# Side-chain changes in a nanobody modeled against a Ceratobasidiaceae effector protein

A surface that mixes acidic and hydrophobic groups poses a double problem: a binder must cover the nonpolar side chains without leaving buried carboxylates short of hydrogen-bond partners. The site considered here, formed by strands and loops of an effector protein from Ceratobasidiaceae, is such a surface. The structures are computed models, so every effect on binding is a prediction and none is a measurement.

Target sequence: MVTSPFALITTALAATTLVTANHNVSFKNNCGQKISPLIKNTANGVTYRGGALSTGGSSSSSVPENWPSGIILGLRSGDAAPDCPGCTRLECDFSTAGYKNCNLSRVSGYSIPMGFSWTSGSCKGAACKSPTCPPSDAWVPGVDDGSSLRFCNVANVGLQVTFCP

Starting nanobody: EVQLVESGGGLVQPGGSLRLSCAASGFTVRNYPMSWVRQAPGKGLEWVSYIIGKEGDTNYADSVKGRFTISRDNSKNTLYLQMNSLRAEDTASYYCARFDMREMRADVWGQGTLVTVSS

Backbone model:
Amino acid sequence: MVTSPFALITTALAATTLVTANHNVSFKNNCGQKISPLIKNTANGVTYRGGALSTGGSSSSSVPENWPSGIILGLRSGDAAPDCPGCTRLECDFSTAGYKNCNLSRVSGYSIPMGFSWTSGSCKGAACKSPTCPPSDAWVPGVDDGSSLRFCNVANVGLQVTFCP
Amino acid sequence: EVQLVESGGGLVQPGGSLRLSCAASGFTVRNYPMSWVRQAPGKGLEWVSYIIGKEGDTNYADSVKGRFTISRDNSKNTLYLQMNSLRAEDTASYYCARFDMREMRADVWGQGTLVTVSS
Repeated sequence: MVTSPFALITTALAATTLVTANHNVSFKNNCGQKISPLIKNTANGVTYRGGALSTGGSSSSSVPENWPSGIILGLRSGDAAPDCPGCTRLECDFSTAGYKNCNLSRVSGYSIPMGFSWTSGSCKGAACKSPTCPPSDAWVPGVDDGSSLRFCNVANVGLQVTFCP
Repeated sequence: EVQLVESGGGLVQPGGSLRLSCAASGFTVRNYPMSWVRQAPGKGLEWVSYIIGKEGDTNYADSVKGRFTISRDNSKNTLYLQMNSLRAEDTASYYCARFDMREMRADVWGQGTLVTVSS
């Protein structure tokens, strides 16, 4: 007298895969000192704390498709983390449809030269190579007209960040 | 105290033209990035155009390039959208918006003005 023929057939519901698009962020350190990349935002704090890059070093991370109030920093040895008062910043917001944008900023100060480009050649990047770079290169105190803003509405576009470009 | 008020919407035939206005109060339009955003019935928001910087650098969505022109008159503190060669798919509520560099997003919106393109 042998066994029930009941094979348990588990029907797996096909899960609807939500494609979560992330934007690649690459870092290149051309400074004559070690630089540690850091990604944060005001909503969630630090989301990436990179190890120190020697001169010529590279690393990468990513940010989510909906990335609000993003800040990217290059920390020198001894810079305060995560706020880095007095540091050059890259500021971005990808949370508004059609408004993917970034700007360099020296409103909080200037520590190292910093630049960025998009992985799409159709979108403009910027570089701030001195503590007196013009408002067209970085957001500066008292100039809120958006001269430093760079928009890129290309799907899945990445960022290429260079310290000391 | 800060306010944006759109006007100039209406019914227009395909191929026609309209000029939208956005009167600003409580701030100087030249000192902020300004944009036009539209929402077709039952759809999400679509960015149309922006104007930034003291010199007025402009950009447009591909769907409107060559047909729409954003401008501003700093003496009237007013933003404009000149819309030419209108198509049925341009039917939407059109909003002007101010971008705040500190908040990194549009922080002031108008109430919108309806543009209907229909024969």

Residues are numbered sequentially along each chain, without an antibody numbering scheme. Initially, the nanobody's CDR1 and CDR2 meet the target loop around D145, its framework lies against target Y99, and CDR3 reaches from target E91 to W139. Each trial introduces one mutation into the working design, the best nanobody so far.

## 1. I52G

With I52G in CDR2, predicted binding is much weaker. Isoleucine rests against target G146, whereas glycine only grazes D145, and hydrogen bonds from binder S35 and K54 disappear. New contacts elsewhere apparently cannot replace a side chain covering this loop, so I52 stays.

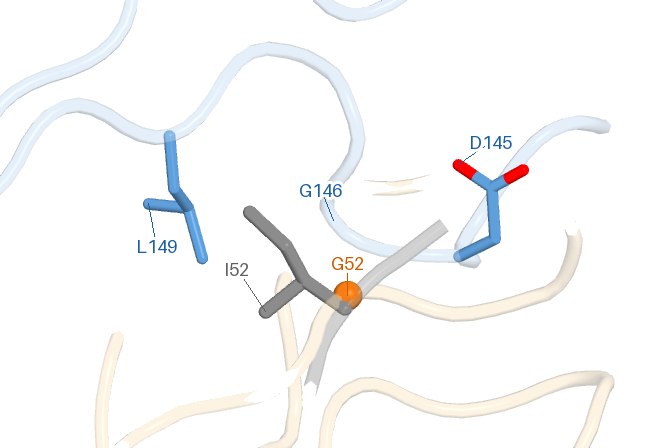
I52G near target D145, G146 and L149, with the old side chain gray, the new one orange and target residues blue. In every panel, a dashed line is a polar contact in that particular model; a bond that most other predictions lack is treated as absent in the text.

## 2. F99Y

F99Y, in CDR3, is expected to enhance affinity. Phenylalanine lies against target N101 and L149. Tyrosine keeps the L149 contact, reaches target Y99 and hydrogen-bonds to N101, suggesting that a polar-tipped ring suits this mixed surface. The mutation enters the working design.

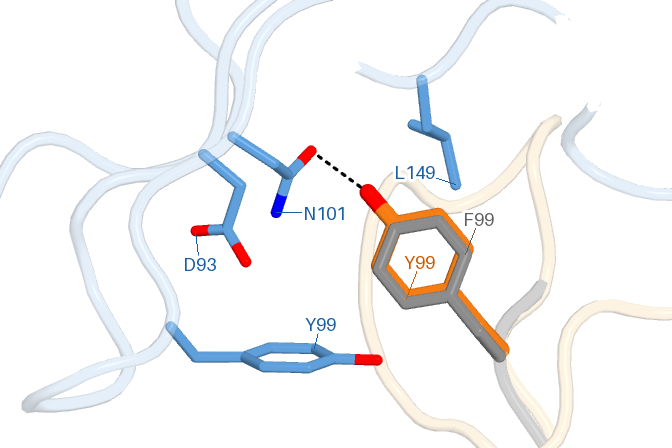
F99Y with target D93, Y99, N101 and L149.

## 3. M101I

The CDR3 mutation M101I is predicted to impair binding severely and is discarded. Both side chains touch target N103, W139, D144 and L149, so the contacts do not explain the loss. Possibly the β-branched isoleucine fits less well than flexible methionine.

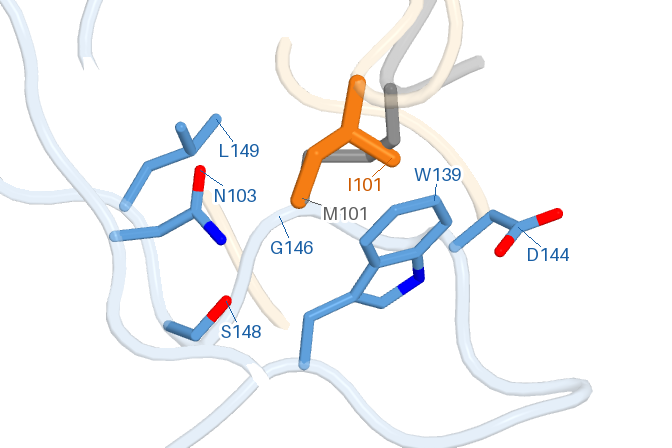
M101I with target N103, W139, D144 and L149, the old binder superimposed on the new pose.

## 4. P33A

The P33A variant, altered in CDR1, is expected to be a stronger binder. Proline sits against target D145, G146 and L149, while alanine instead forms a backbone hydrogen bond with D145. Restoring the amide hydrogen that proline lacks may help this segment pair with the target loop. A33 is carried forward.

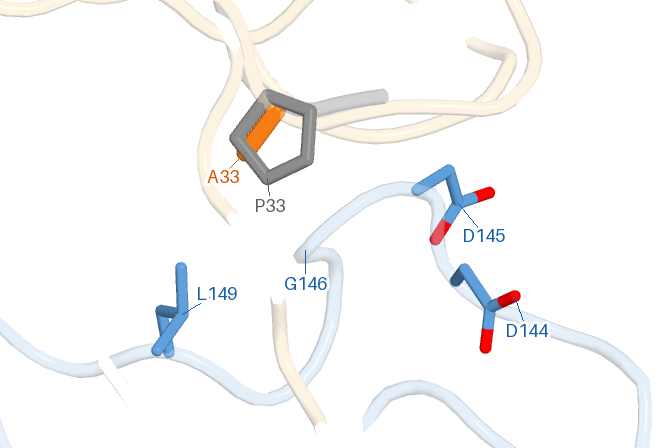
P33A beside target D144, D145, G146 and L149.

## 5. G53Y

Predicted binding is far weaker after G53Y in CDR2. Glycine hydrogen-bonds to target D145, backbone to backbone. Tyrosine trades that bond for packing against D145 and S147, and binder K54 loses its salt bridge to D145. The ring probably obstructs close approach, and G53 is retained.

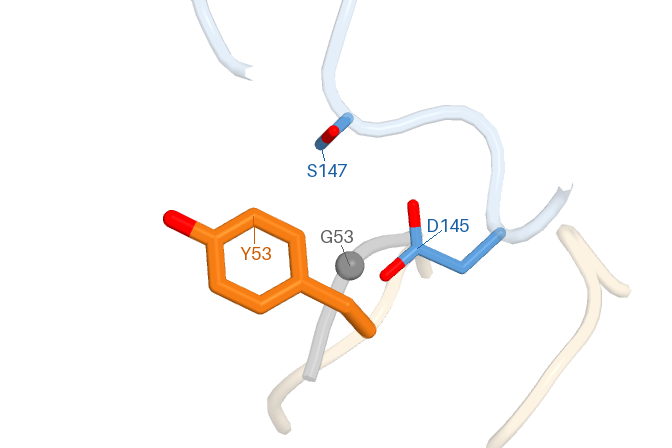
G53Y beside target D145 and S147.

## 6. G53S

G53S leaves expected affinity essentially unchanged. Serine preserves the backbone bond to target D145 and adds contact with S147, although the bond from binder A33 is lost. A small side chain seems to fit without offering an advantage, so the working design keeps glycine.

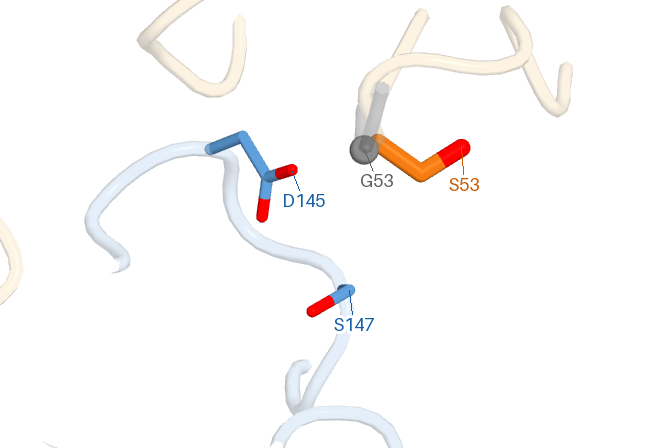
G53S beside target D145 and S147.

## 7. M104F

In CDR3, M104F is expected to reduce affinity and is not adopted. Methionine touches target S69, I71 and E91. Phenylalanine misses I71, and the backbone of binder E103 no longer hydrogen-bonds to S69. A rigid ring may follow this surface less closely than a flexible chain.

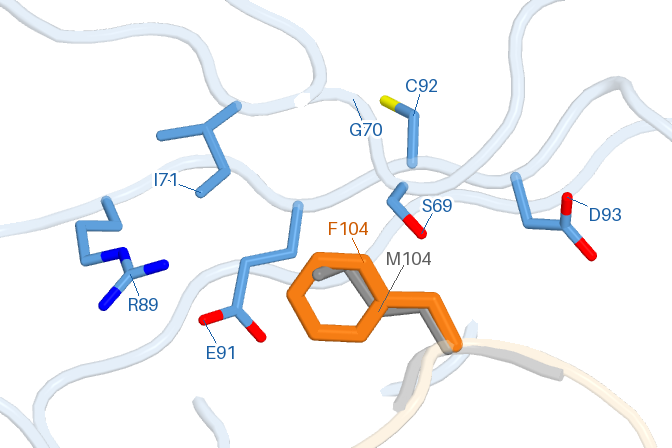
M104F with target S69, I71, E91 and neighboring residues.

## 8. I52N

Predicted binding is about the same with I52N. Asparagine maintains contact with target G146 and hydrogen-bonds to its backbone. Elsewhere, binder W47 and Y60 gain contacts while K54 loses its salt bridge. Position 52 thus appears to accept a polar residue that engages the loop, though isoleucine remains in place.

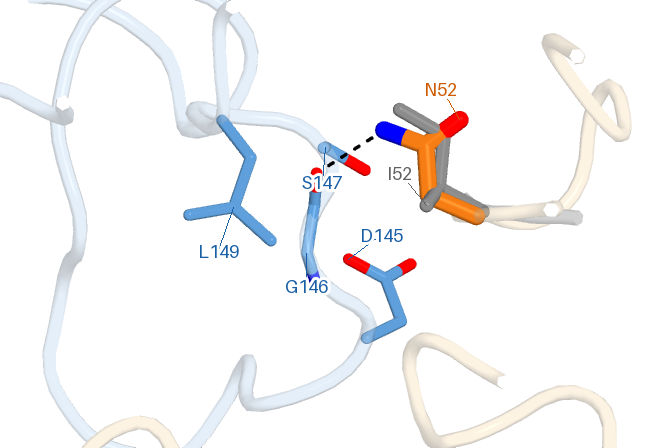
I52N near target D145, G146, S147 and L149.

## 9. G53L

G53L is predicted to impair binding greatly and is set aside. Like tyrosine, leucine presses against target D145 at the expense of the backbone bond and the binder's K54 salt bridge. Since serine is tolerated, bulk is the likely cause.

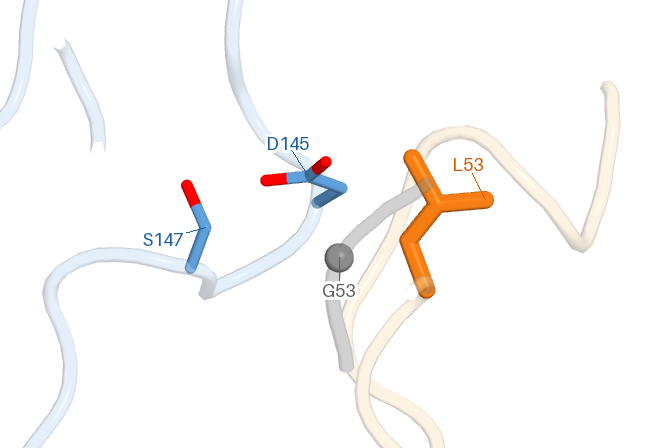
G53L beside target D145 and S147.

## 10. M101V

M101V is expected to give a much weaker binder. Valine still meets target W139, D144 and L149 but loses N103, and contacts made by binder K54, E103 and M104 also lapse. A short, branched chain seems unable to stand in for methionine, which is kept.

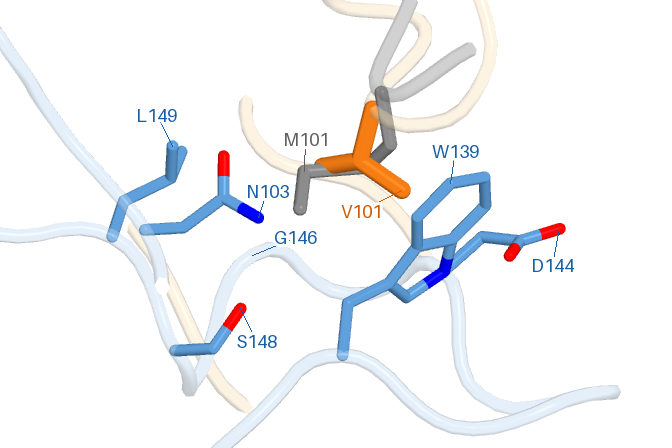
M101V with target N103, W139, D144 and L149.

## 11. Y99F

Reverting the binder's CDR3 tyrosine through Y99F is expected to reduce affinity. The ring still touches target L149, but its hydrogen bond to target N101 becomes simple packing, and nearby CDR3 contacts shift. As only the hydroxyl is removed, this supports the reading of trial 2. Tyrosine stays.

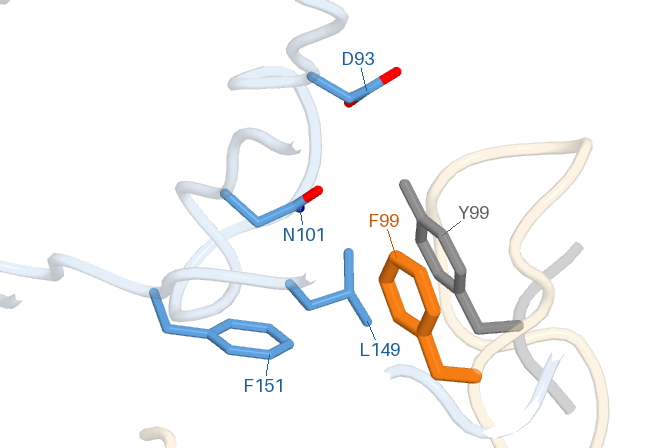
Binder Y99F with target D93, N101, L149 and F151.

## 12. N31S

N31S, in CDR1, has no appreciable effect on predicted binding and is not retained. Both residues bond to target D145 through the backbone, which plausibly makes the side chain secondary. Binder K54 again loses its salt bridge without evident cost.

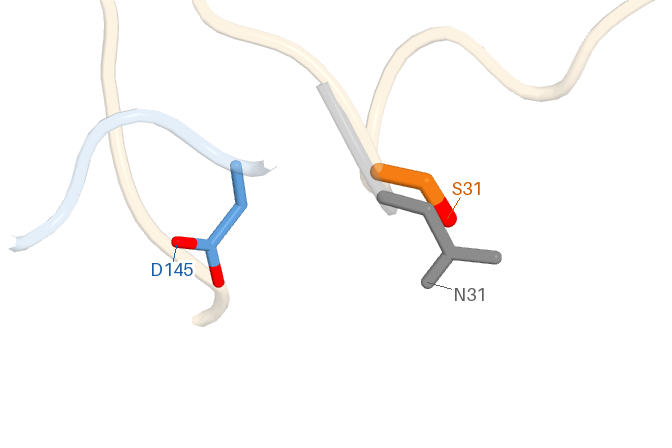
N31S beside target D145.

## 13. Y99P

With Y99P in the binder, predicted binding is drastically weaker. No reliable complex emerges from the modeling, so the new contacts cannot be described. Proline removes the ring and hydroxyl that meet target L149 and N101, and may also distort CDR3. The working design is unchanged.

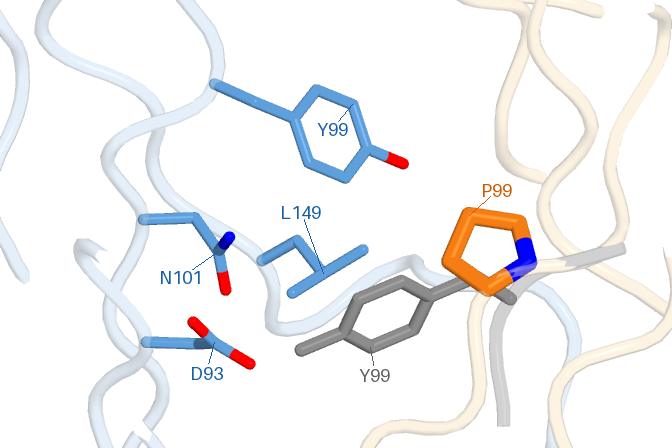
Binder Y99P with target D93, Y99, N101 and L149.

## 14. R30T

Expected affinity holds steady with R30T in CDR1. Arginine and threonine both make only marginal contact with target D145, and the binder's K54 salt bridge lapses once more. The positive charge at position 30 appears to contribute little, although R30 is left as it is.

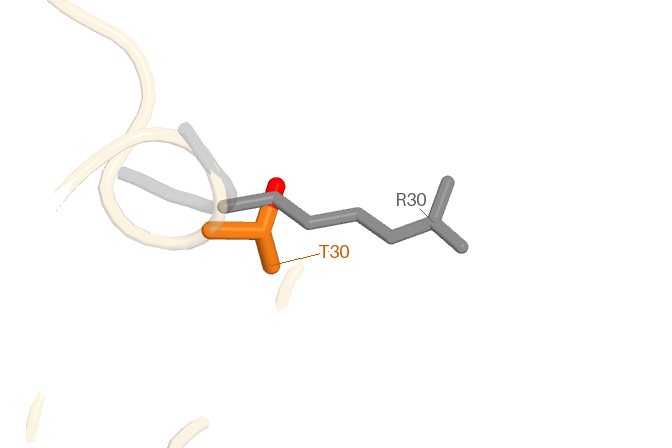
R30T, with no target residue near enough to be drawn.

## 15. I52L

I52L is predicted to impair binding and is dropped. Leucine retains the contact with target G146 and adds L149, so lost contacts cannot account for the result. Given that asparagine is tolerated, precise fit may matter more here than hydrophobicity.

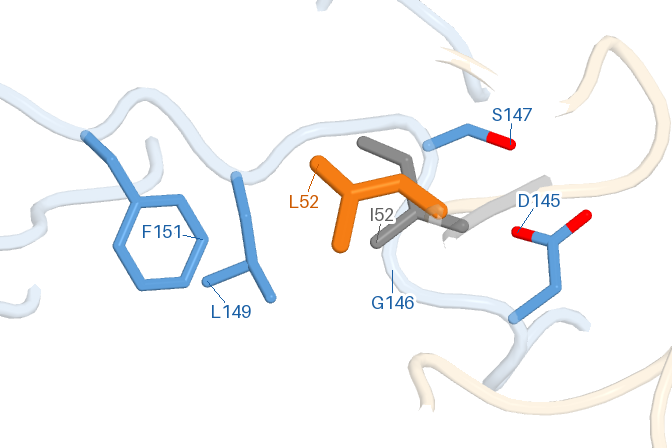
I52L near target G146, L149 and F151.

## 16. A106F

Predicted binding is stronger with A106F in CDR3, and the mutation joins the working design. Alanine has no persistent partner, whereas phenylalanine lies against target Y99, probably burying more aromatic surface. Binder W47 also gains contact with target G98 and F151. Binder Y50 takes over the hydrogen bond to target N101 from binder Y99, and A33 loses its backbone bond, so the benefit may reflect a broader adjustment.

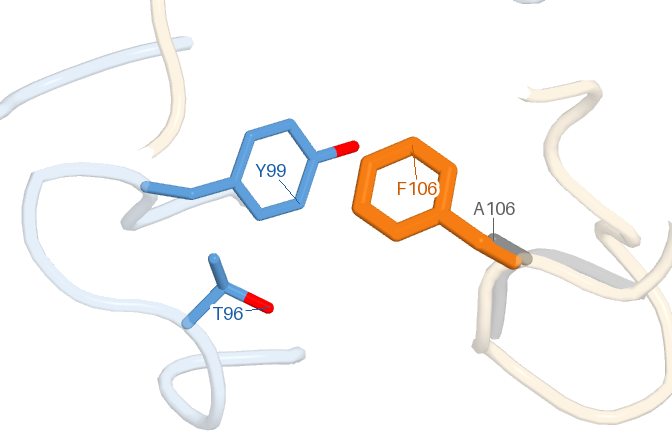
A106F with target T96 and Y99, the old binder superimposed on the new pose.

## 17. M101N

M101N is expected to reduce affinity sharply, so methionine remains. Asparagine keeps only target W139, giving up D144 and L149, while contacts around binder W47 and Y50 rearrange. Together with the isoleucine and valine results, this suggests a need for a long, unbranched, nonpolar chain.

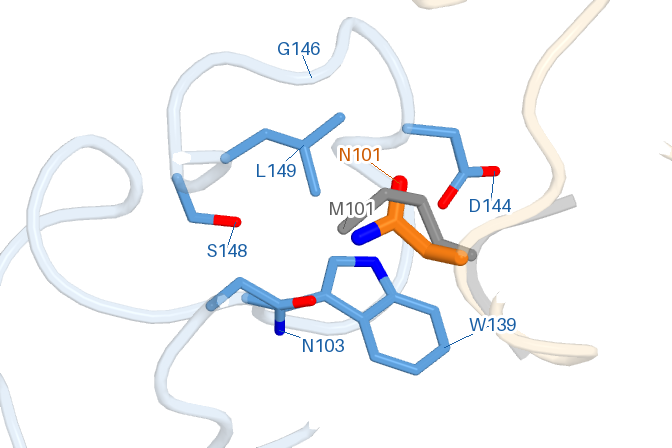
M101N with target W139, D144, L149 and neighboring residues.

## 18. Y50G

The CDR2 variant Y50G is expected to bind about as well as the working design, which keeps tyrosine. That residue touches target Y99 and F151 and hydrogen-bonds to target N101, whereas glycine makes no lasting contact. The contacts do not explain why their removal costs so little.

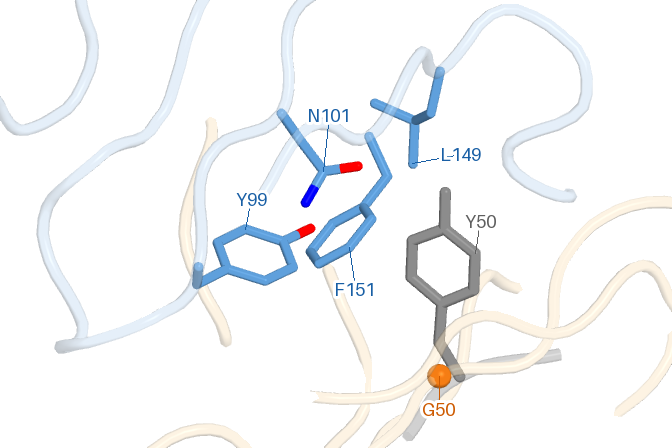
Y50G with target Y99, N101, L149 and F151.

## The resulting design and the preferences of the site

The best design combines P33A, F99Y and A106F. Its interface is modeled with confidence, and its predicted binding is much stronger than that of the starting nanobody.

Final sequence: EVQLVESGGGLVQPGGSLRLSCAASGFTVRNYAMSWVRQAPGKGLEWVSYIIGKEGDTNYADSVKGRFTISRDNSKNTLYLQMNSLRAEDTASYYCARYDMREMRFDVWGQGTLVTVSS

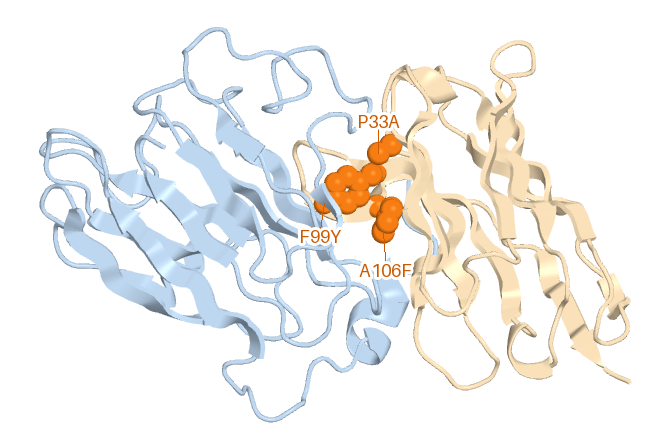
The whole final complex, with the target pale blue, the binder pale orange and side chains that differ from the start as orange spheres.

The predictions favor a binder that follows the target's D145 loop closely, with backbone hydrogen bonds from positions 31 and 53. Alanine is preferred to proline at binder position 33, although its own backbone bond does not persist. Position 53 calls for glycine or serine, and position 52 for isoleucine or asparagine against target G146.

In CDR3, the models favor methionine at 101 to span target W139, D144 and L149, and methionine over phenylalanine at 104, beside target I71. Aromatic residues at binder positions 99 and 106 join framework W47 against target Y99. Tyrosine is preferred at 99, where its hydrogen-bond partner is target N101 in earlier models and D93 in the final one.

The side chains of binder R30, N31 and Y50 appear replaceable, and the K54 salt bridge dispensable. The predictions argue against bulk at 53, glycine or leucine at 52, proline at 99, and short or branched side chains at 101.